Mutating an antibody Fv against a DUF305 protein

A helical glutamate stood out in the target site, with both an arginine and an aspartate of the starting antibody close to its charge. A methionine-rich surface stretched across the neighbouring helices. The target was a DUF305 domain-containing protein from Betaproteobacteria, possibly a single domain of it.

Target sequence: MAPMHKGTAGPHDMKASMMMGMDGMQKMPMSGDTDKDFAMMMKLHHQQALNMAELELANGKSAEMKAMARQIIAAQKKEIAQFDKWLAKQK

Starting Fv: VH: EVQLVESGGGLVQPGGSLRLSCAASGFTLRYYRMNWVRQAPGKGLEWVSWIGADEILIYYADSVKGRFTISRDNAKNSLSLQMNSLRDEDTAVYYCARQRLNIFNRYIDVWGQGTTVTVSS VL: DIQMTQSPSSVSASVGDRVTITCRASQGIFNYLAWYQQKPGKAPKFLIYAASRLQSGVPSRFSGSGSGTDFTLTISSLQPEDFATYYCLQQYSLLFTFGGGTKVEIK

This is the structural model for those sequences.
Amino acid sequence: MAPMHKGTAGPHDMKASMMMGMDGMQKMPMSGDTDKDFAMMMKLHHQQALNMAELELANGKSAEMKAMARQIIAAQKKEIAQFDKWLAKQK
Amino acid sequence: EVQLVESGGGLVQPGGSLRLSCAASGFTLRYYRMNWVRQAPGKGLEWVSWIGADEILIYYADSVKGRFTISRDNAKNSLSLQMNSLRDEDTAVYYCARQRLNIFNRYIDVWGQGTTVTVSS
Amino acid sequence: DIQMTQSPSSVSASVGDRVTITCRASQGIFNYLAWYQQKPGKAPKFLIYAASRLQSGVPSRFSGSGSGTDFTLTISSLQPEDFATYYCLQQYSLLFTFGGGTKVEIK
């Protein structure tokens, strides 16, 4: 399988990105408040889903998978907004 | 070479409209989120808006929501910002900025040179 | 919105000095923080990402640290070319927020 681009990582170098993300997550302290930790981590998880759905819409060929990606974006965008609203009220 | 070149800045009266453009070269726009960031004279950076690779995810700063519209044309490798109901506080240099489309590496990495918008009587 | 409080607003230092700049987020942002350098009349330059990782081509005298709410940019030995304004940026939220900036003046 030919490399995507010699001497330059592609726009979505998943291996390098995964290593950086894993290292950063290992160093992050949790607040200890279960509700806040849930909201903050689920926001991050949902943003990963938005990113993947965006990639599917930009590069995918299956109408069914693109329809699913649109549904995922709509639902999780709404849930992220709900998490933001709740987090903004916390002391 | 990756480049972003903004254009369309100028002098406009309060309440007026202006459309900014950003031409991208050296990369394919549809693999990236794109941002507008502005800087008022003598002030710090203020994020204005970003748009997702397929135009579905669109977010605005509260200061511009309802007045500004971000859009992109992936076929032309270009980004636009339509600015309506302009106010004195919208006076700034406007930067086009590229953001990687990846949750683990999603940082703004490339900036244009900026285009100046002056809102004045 | 997540507010980013950056301090000091300015610092005057000599070549060779250690300079420390801080950013504080109004809520936890994990390590989704970047630092940018901006010289007068120029566009910002990408410096540090993921709180502590240097962008390619950035001199090793720059370092970043922190996670959660408290973040630091350090220049271990200030050089004449480091005269600039530095900004932190949080990208944990879908609504991004810059810190107010720190102007570093070389005396």

All structures were computer models, and all outcomes were predicted from them rather than measured. Binder residues carry H: or L: for the heavy or light chain, target residues have no prefix, and numbering is sequential along each chain. Each variant was made from the best design so far, called the parent.

1. H:Arg33 to Lys altered a salt-bridge partner of Glu54, and L:Asn31 to Tyr enlarged a residue resting on Gly24. Predicted call: no difference, so the parent stayed. The lysine kept the salt bridge and hydrogen-bonded to Asn51, while the tyrosine still lay on Gly24. Each replacement apparently covered its predecessor's role.

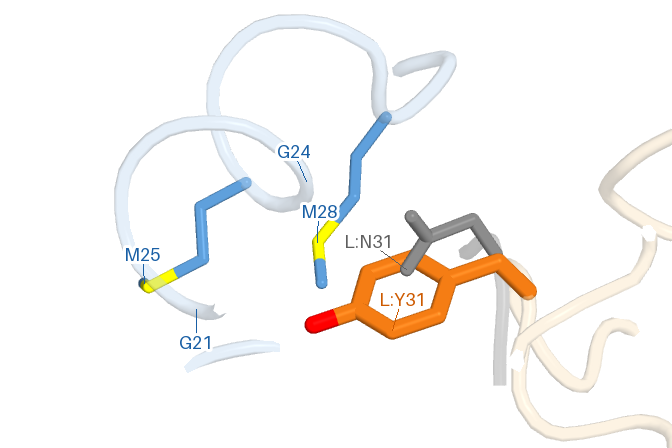
L:Asn31 to Tyr near Gly21, Gly24, Met25 and Met28, with the old side chain gray, the new one orange and target residues blue. Here and below, any dashes link polar atoms that lie close in one sampled model; the text follows the consensus of the predictions, so the two can differ.

2. L:Asn31 to Ser, at the Gly24 contact, came with L:Tyr92 to Val. The tyrosine had lain against Lys43 and Leu44, hydrogen-bonding to the Met40 backbone and, through its own backbone, to Gln47. With both in place, the binder was predicted to underperform the parent, and the pair was dropped. No reliable complex emerged. The branched valine may have disturbed the loop's backbone bond, but neither mutation was tested alone.

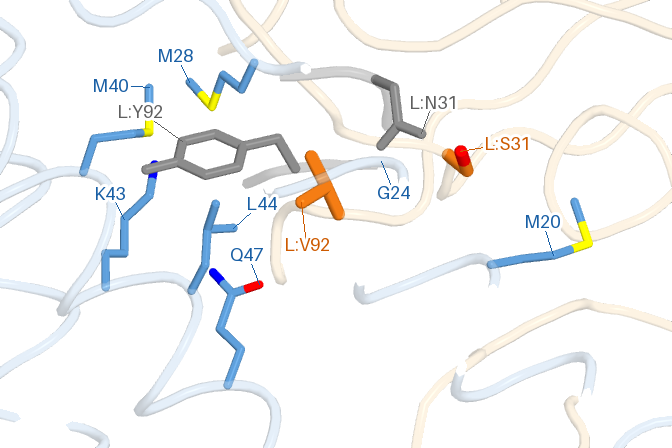
L:Tyr92 to Val and L:Asn31 to Ser, with Gly24, Met40, Lys43, Leu44 and Gln47.

3. H:Arg30 to Lys changed a residue grazing Ala58 and Asn59, and L:Tyr49 to Asn removed a framework ring from Met20. Once mutated, the binder was expected to bind about as before, and the parent was retained. The lysine brushed Ala58, the asparagine hardly reached Met20, and H:Asn105 also lost its packing there. The ring therefore seemed dispensable.

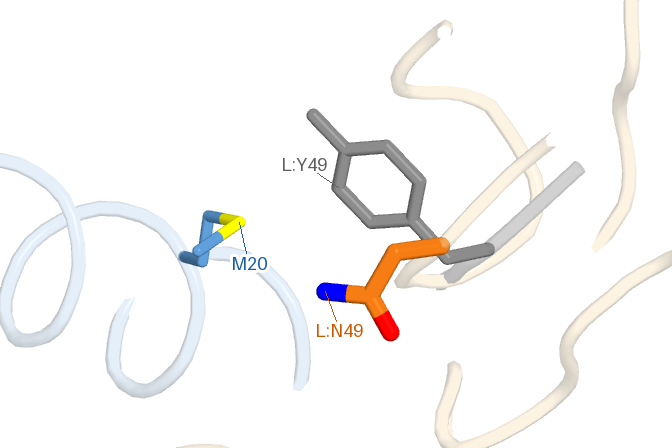
L:Tyr49 to Asn beside Met20.

4. H:Tyr59 to Phe took the hydroxyl off a ring that only skimmed Lys77. Computed call: no difference, and no change of parent. The phenylalanine settled against Lys77 and H:Ile56 reached Arg70, but H:Phe104 left Ser17 and Met18, and L:Asn31 left Gly24. The gains and losses may have cancelled.

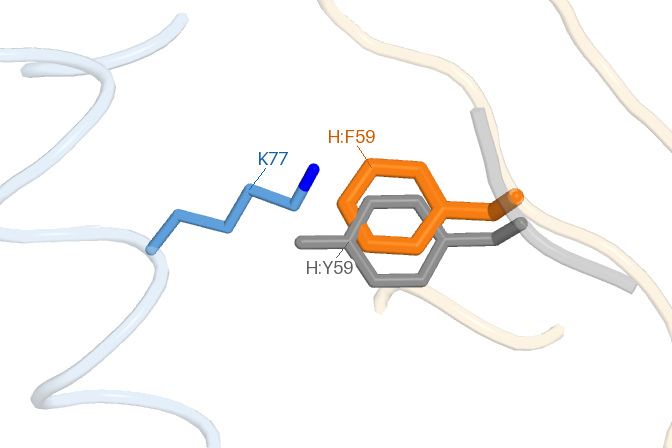
H:Tyr59 to Phe beside Lys77.

5. H:Gly52 to Arg put a long, charged side chain where glycine had just brushed Glu54. H:Phe104 to Tyr added a hydroxyl to the ring lying on Ser17, Met18 and Gly21. With these in place, the modelled binder fell far below the parent and was discarded. Its placement on the target was uncertain. Crowding by the arginine or the cost of burying a hydroxyl could each have been responsible.

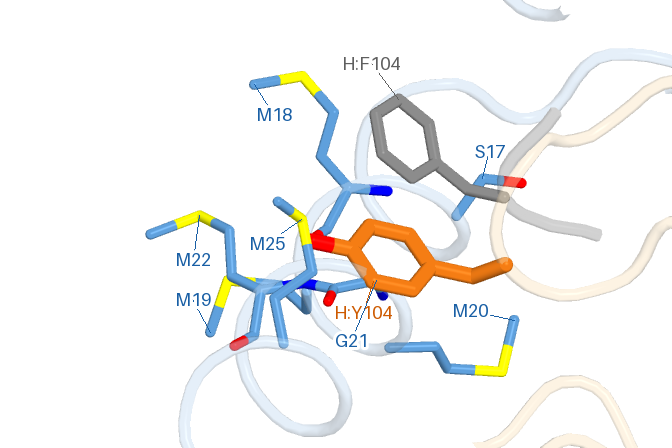
H:Phe104 to Tyr, overlaid on the parent pose, near Ser17, Met18 and Gly21.

6. H:Gly26 to Phe added a ring at a CDR-H1 position with no steady target contact. Once it was introduced, predicted binding remained about the same, and the parent stood. The phenylalanine found no lasting partner either, probably because it sat too far from the target.

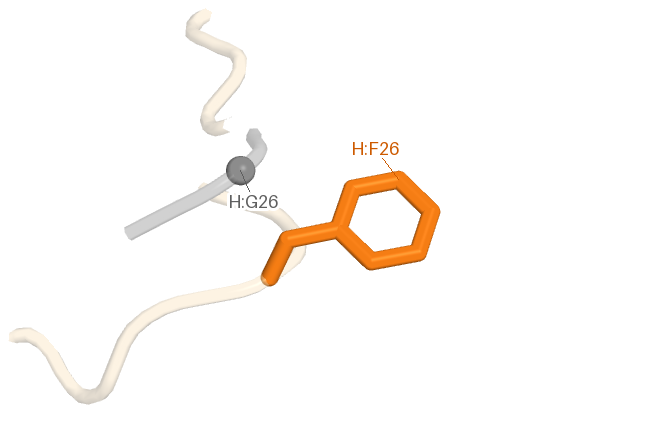
H:Gly26 to Phe, with no target residue near enough to draw.

7. H:Tyr31 to Trp, H:Ile58 to Tyr and H:Asn105 to Thr came together. The old tyrosine had rested on Asn59 and the asparagine on Ser17 and Met20, while the isoleucine had no regular partner. Predicted call: no difference, so none was kept. The pose shifted, with the tryptophan covering Leu55 as well as Asn59, the threonine only grazing Met20, and H:Tyr58 staying clear. H:Asn102 lost its backbone bond to Asn51, which may have offset the added packing.

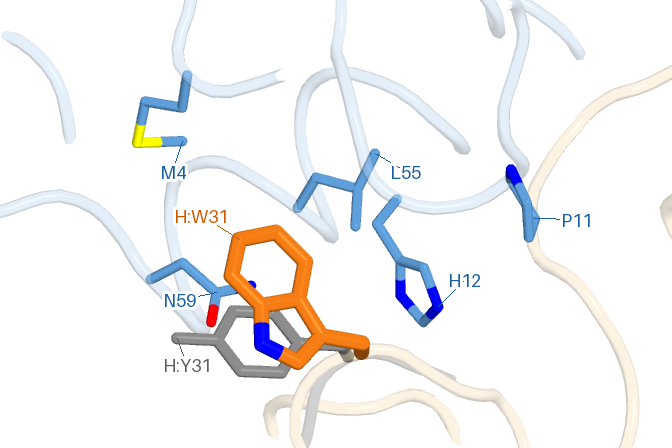
H:Tyr31 to Trp among Met4, Pro11, His12, Leu55 and Asn59.

8. H:Leu101 to Ile reshaped a contact with Glu54 and Leu55, and L:Tyr92 to Ser removed the ring beside Met40, Lys43 and Leu44. With both in place, the binder appeared in the model to match the parent, which was kept. The isoleucine held the old contacts and added Asn51. The serine retained only the backbone bond to Gln47, suggesting that the ring could be spared while that bond survived, although gains elsewhere might have compensated.

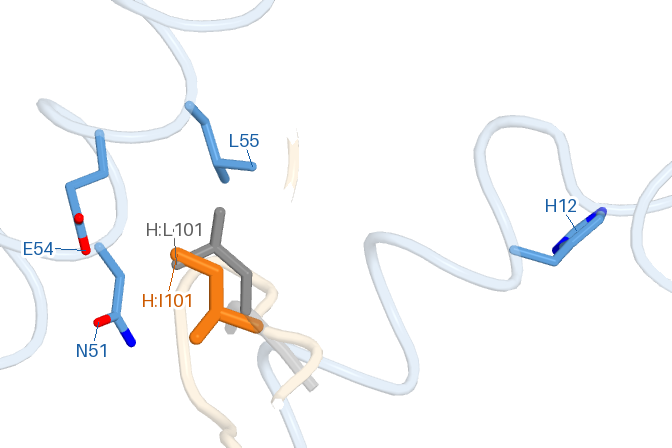
H:Leu101 to Ile near His12, Asn51, Glu54 and Leu55.

9. L:Asn31 to Val replaced the residue on Gly24, and L:Ser93 to Glu placed a charge where serine had lightly met Gln47. Once both were made, the binder was computed to hold the target as before, and neither was carried forward. The pose moved and the valine had no steady contact. The glutamate formed a salt bridge with Lys43 but also approached Asp84, so repulsion may have spent what attraction gained.

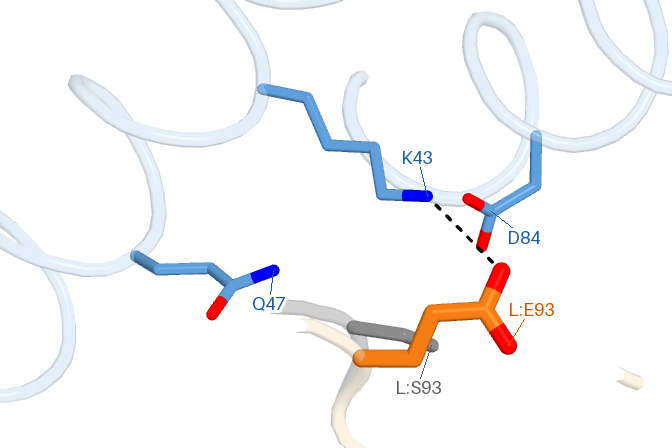
L:Ser93 to Glu with Lys43, Gln47 and Asp84.

10. L:Gly28 to Trp enlarged a CDR-L1 residue at the fringe of Met40. Modelled call: no difference, leaving the parent unchanged. The indole lay against Pro29 and Met40, and H:Ile56 gained Arg70. These added contacts did not explain the flat result.

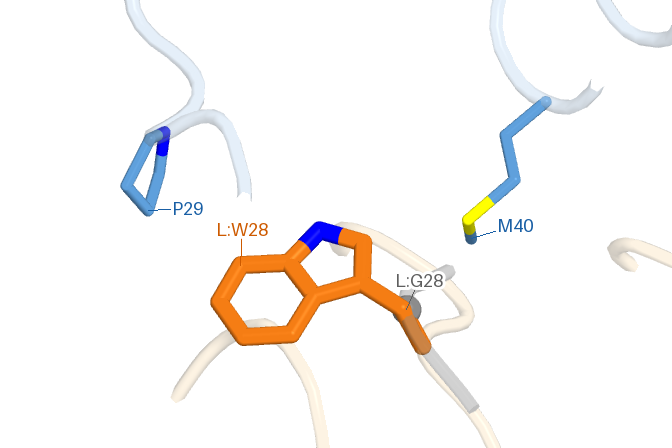
L:Gly28 to Trp beside Pro29 and Met40.

11. H:Arg33 to Lys, H:Leu101 to Gln and L:Ser93 to Asp changed, respectively, the salt bridge to Glu54, the packing on Glu54 and Leu55, and a faint contact with Gln47. With all three in place, the binder was predicted to trail the parent and was set aside. The model gave no dependable pose. Lysine at H:33 and an acid at L:93 had been tolerated in other combinations, making the polar glutamine at a hydrophobic contact the likeliest cause, though an unproven one.

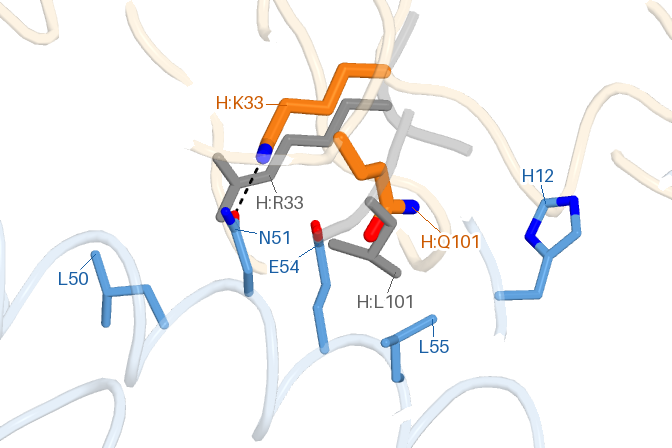
H:Leu101 to Gln and H:Arg33 to Lys near Leu50, Asn51, Glu54 and Leu55.

12. H:Leu57 to His replaced a side chain nestled among Leu50, Ile73 and Lys77, while L:Ile29 to Val trimmed one with no persistent target contact. Once so mutated, the binder was expected to bind far more loosely, and the parent remained. The new contacts could not be assigned with confidence. A polar imidazole probably suited that greasy patch poorly, although the valine might also have unsettled CDR-L1.

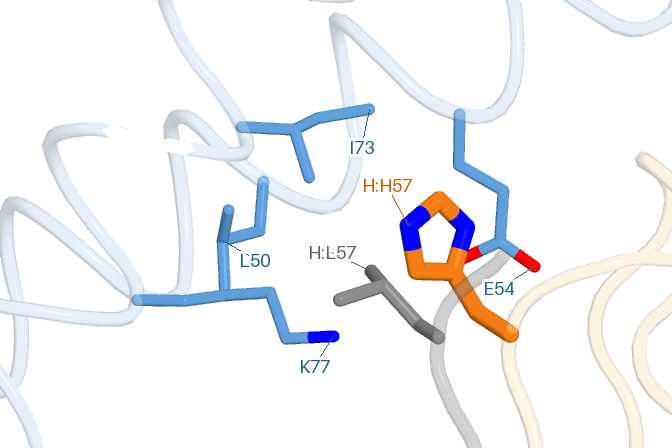
H:Leu57 to His among Leu50, Glu54, Ile73 and Lys77.

13. H:Arg106 to His, L:Arg53 to Tyr and L:Tyr92 to Phe were combined. H:Arg106 had hydrogen-bonded to Gln47, L:Arg53 had touched Met20 and paired with Asp23, and L:Tyr92 had engaged Met40, Lys43, Leu44 and Gln47. Predicted call: far better, and this variant became the parent. The histidine just reached Asn51, and L:Tyr53 stayed on Met20 without the salt bridge. The phenylalanine packed against Met40 in place of the hydrogen bond and kept its other contacts. Elsewhere, H:Ile56 met Arg70 and L:Asn31 bonded to the Met20 backbone. Shedding two charges and a hydroxyl may have made burial against this methionine-rich face easier, but no single mutation could be credited.

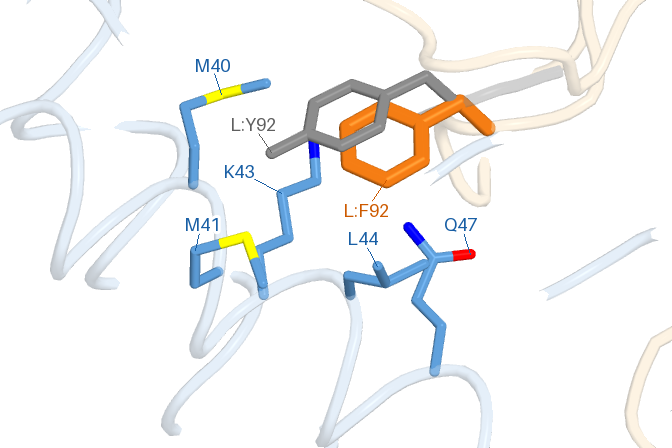
L:Tyr92 to Phe with Met40, Met41, Lys43, Leu44 and Gln47.

14. H:Asn105 to Ile changed a CDR-H3 residue that, in the new parent, made a backbone hydrogen bond to Ser17. With isoleucine in place, the binder was predicted to outbind the parent and replaced it. The new side chain lay against Pro11, Ser17 and Met20, while H:Asn102 gained a hydrogen bond to Ser17 and H:Leu101 reached Asn51. This lone mutation probably helped by giving Met20 a nonpolar partner, which the smaller, more polar threonine of variant 7 had scarcely done.

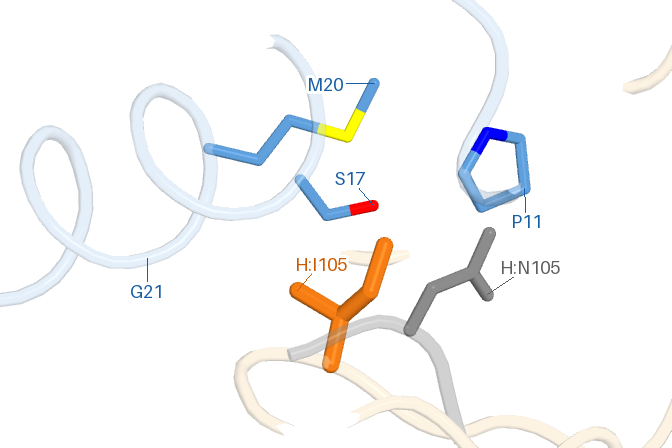
H:Asn105 to Ile near Pro11, Ser17, Met20 and Gly21.

15. H:Ala53 to Val enlarged a residue that touched Glu54 and bonded to it through the backbone. H:Ile56 to Asp put an acid where isoleucine had leaned on Arg70. Once both were introduced, the binder was computed to bind more tightly, and both were kept. The valine preserved the Glu54 contacts and added Ala58. The aspartate formed a salt bridge with Arg70, touched Ile73 and made a backbone hydrogen bond to Lys77. H:Asp54 also paired with Arg70, though H:Asn102 lost its bond to Ser17. Charge pairing and fuller packing were both plausible contributors, and their shares were not separated.

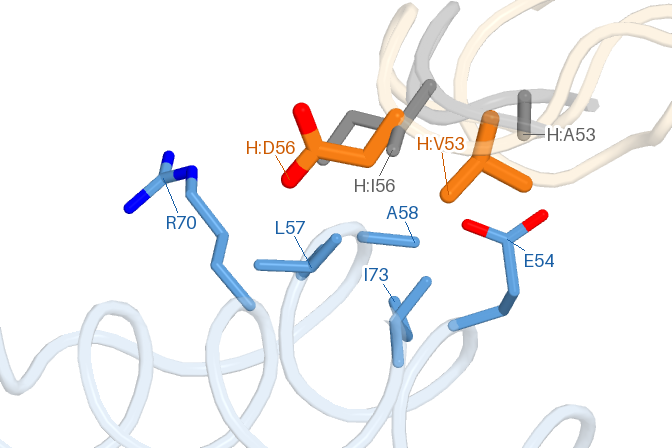
H:Ile56 to Asp and H:Ala53 to Val, with the target's Glu54, Leu57, Ala58, Arg70 and Ile73.

Variant 15 was the best design overall, with a confidently modelled interface and predicted binding far better than that of the start. It carried H:Val53, H:Asp56, H:Ile105, H:His106, L:Tyr53 and L:Phe92.

Final Fv: VH: EVQLVESGGGLVQPGGSLRLSCAASGFTLRYYRMNWVRQAPGKGLEWVSWIGVDEDLIYYADSVKGRFTISRDNAKNSLSLQMNSLRDEDTAVYYCARQRLNIFIHYIDVWGQGTTVTVSS VL: DIQMTQSPSSVSASVGDRVTITCRASQGIFNYLAWYQQKPGKAPKFLIYAASYLQSGVPSRFSGSGSGTDFTLTISSLQPEDFATYYCLQQFSLLFTFGGGTKVEIK

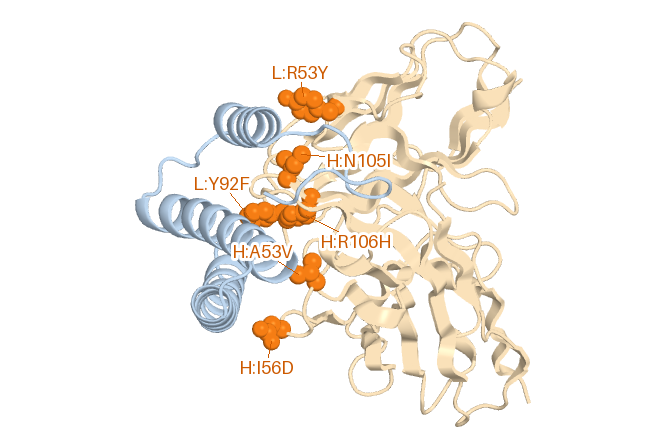
The final complex, with the target pale blue, the binder pale orange and side chains that differ from the start as orange spheres.

The predictions favored nonpolar cover for the target's methionines. H:Ile103, H:Phe104 and H:Ile105 spanned Met14, Met18 and Met20, with H:Ile105 the only gain traced to one mutation. L:Tyr53 also covered Met20, while L:Phe30 and L:Phe92 lay over Met40 and Leu44. Aliphatic side chains appeared to suit H:57, against Leu50 and Ile73, and H:101, against Leu55.

Around that packing, the models favored well-matched polar groups: a positive residue at H:33 for Glu54, acids at H:54 and H:56 for Arg70, and backbone hydrogen bonds from CDR-H3 to Asn51 and from L:92 to Gln47. Extra aromatic bulk at the rim brought no predicted benefit. The changes to avoid, each suspected only from combined mutations, were polar residues at H:57 or H:101, valine at L:92 with serine at L:31, and arginine at H:52 with tyrosine at H:104.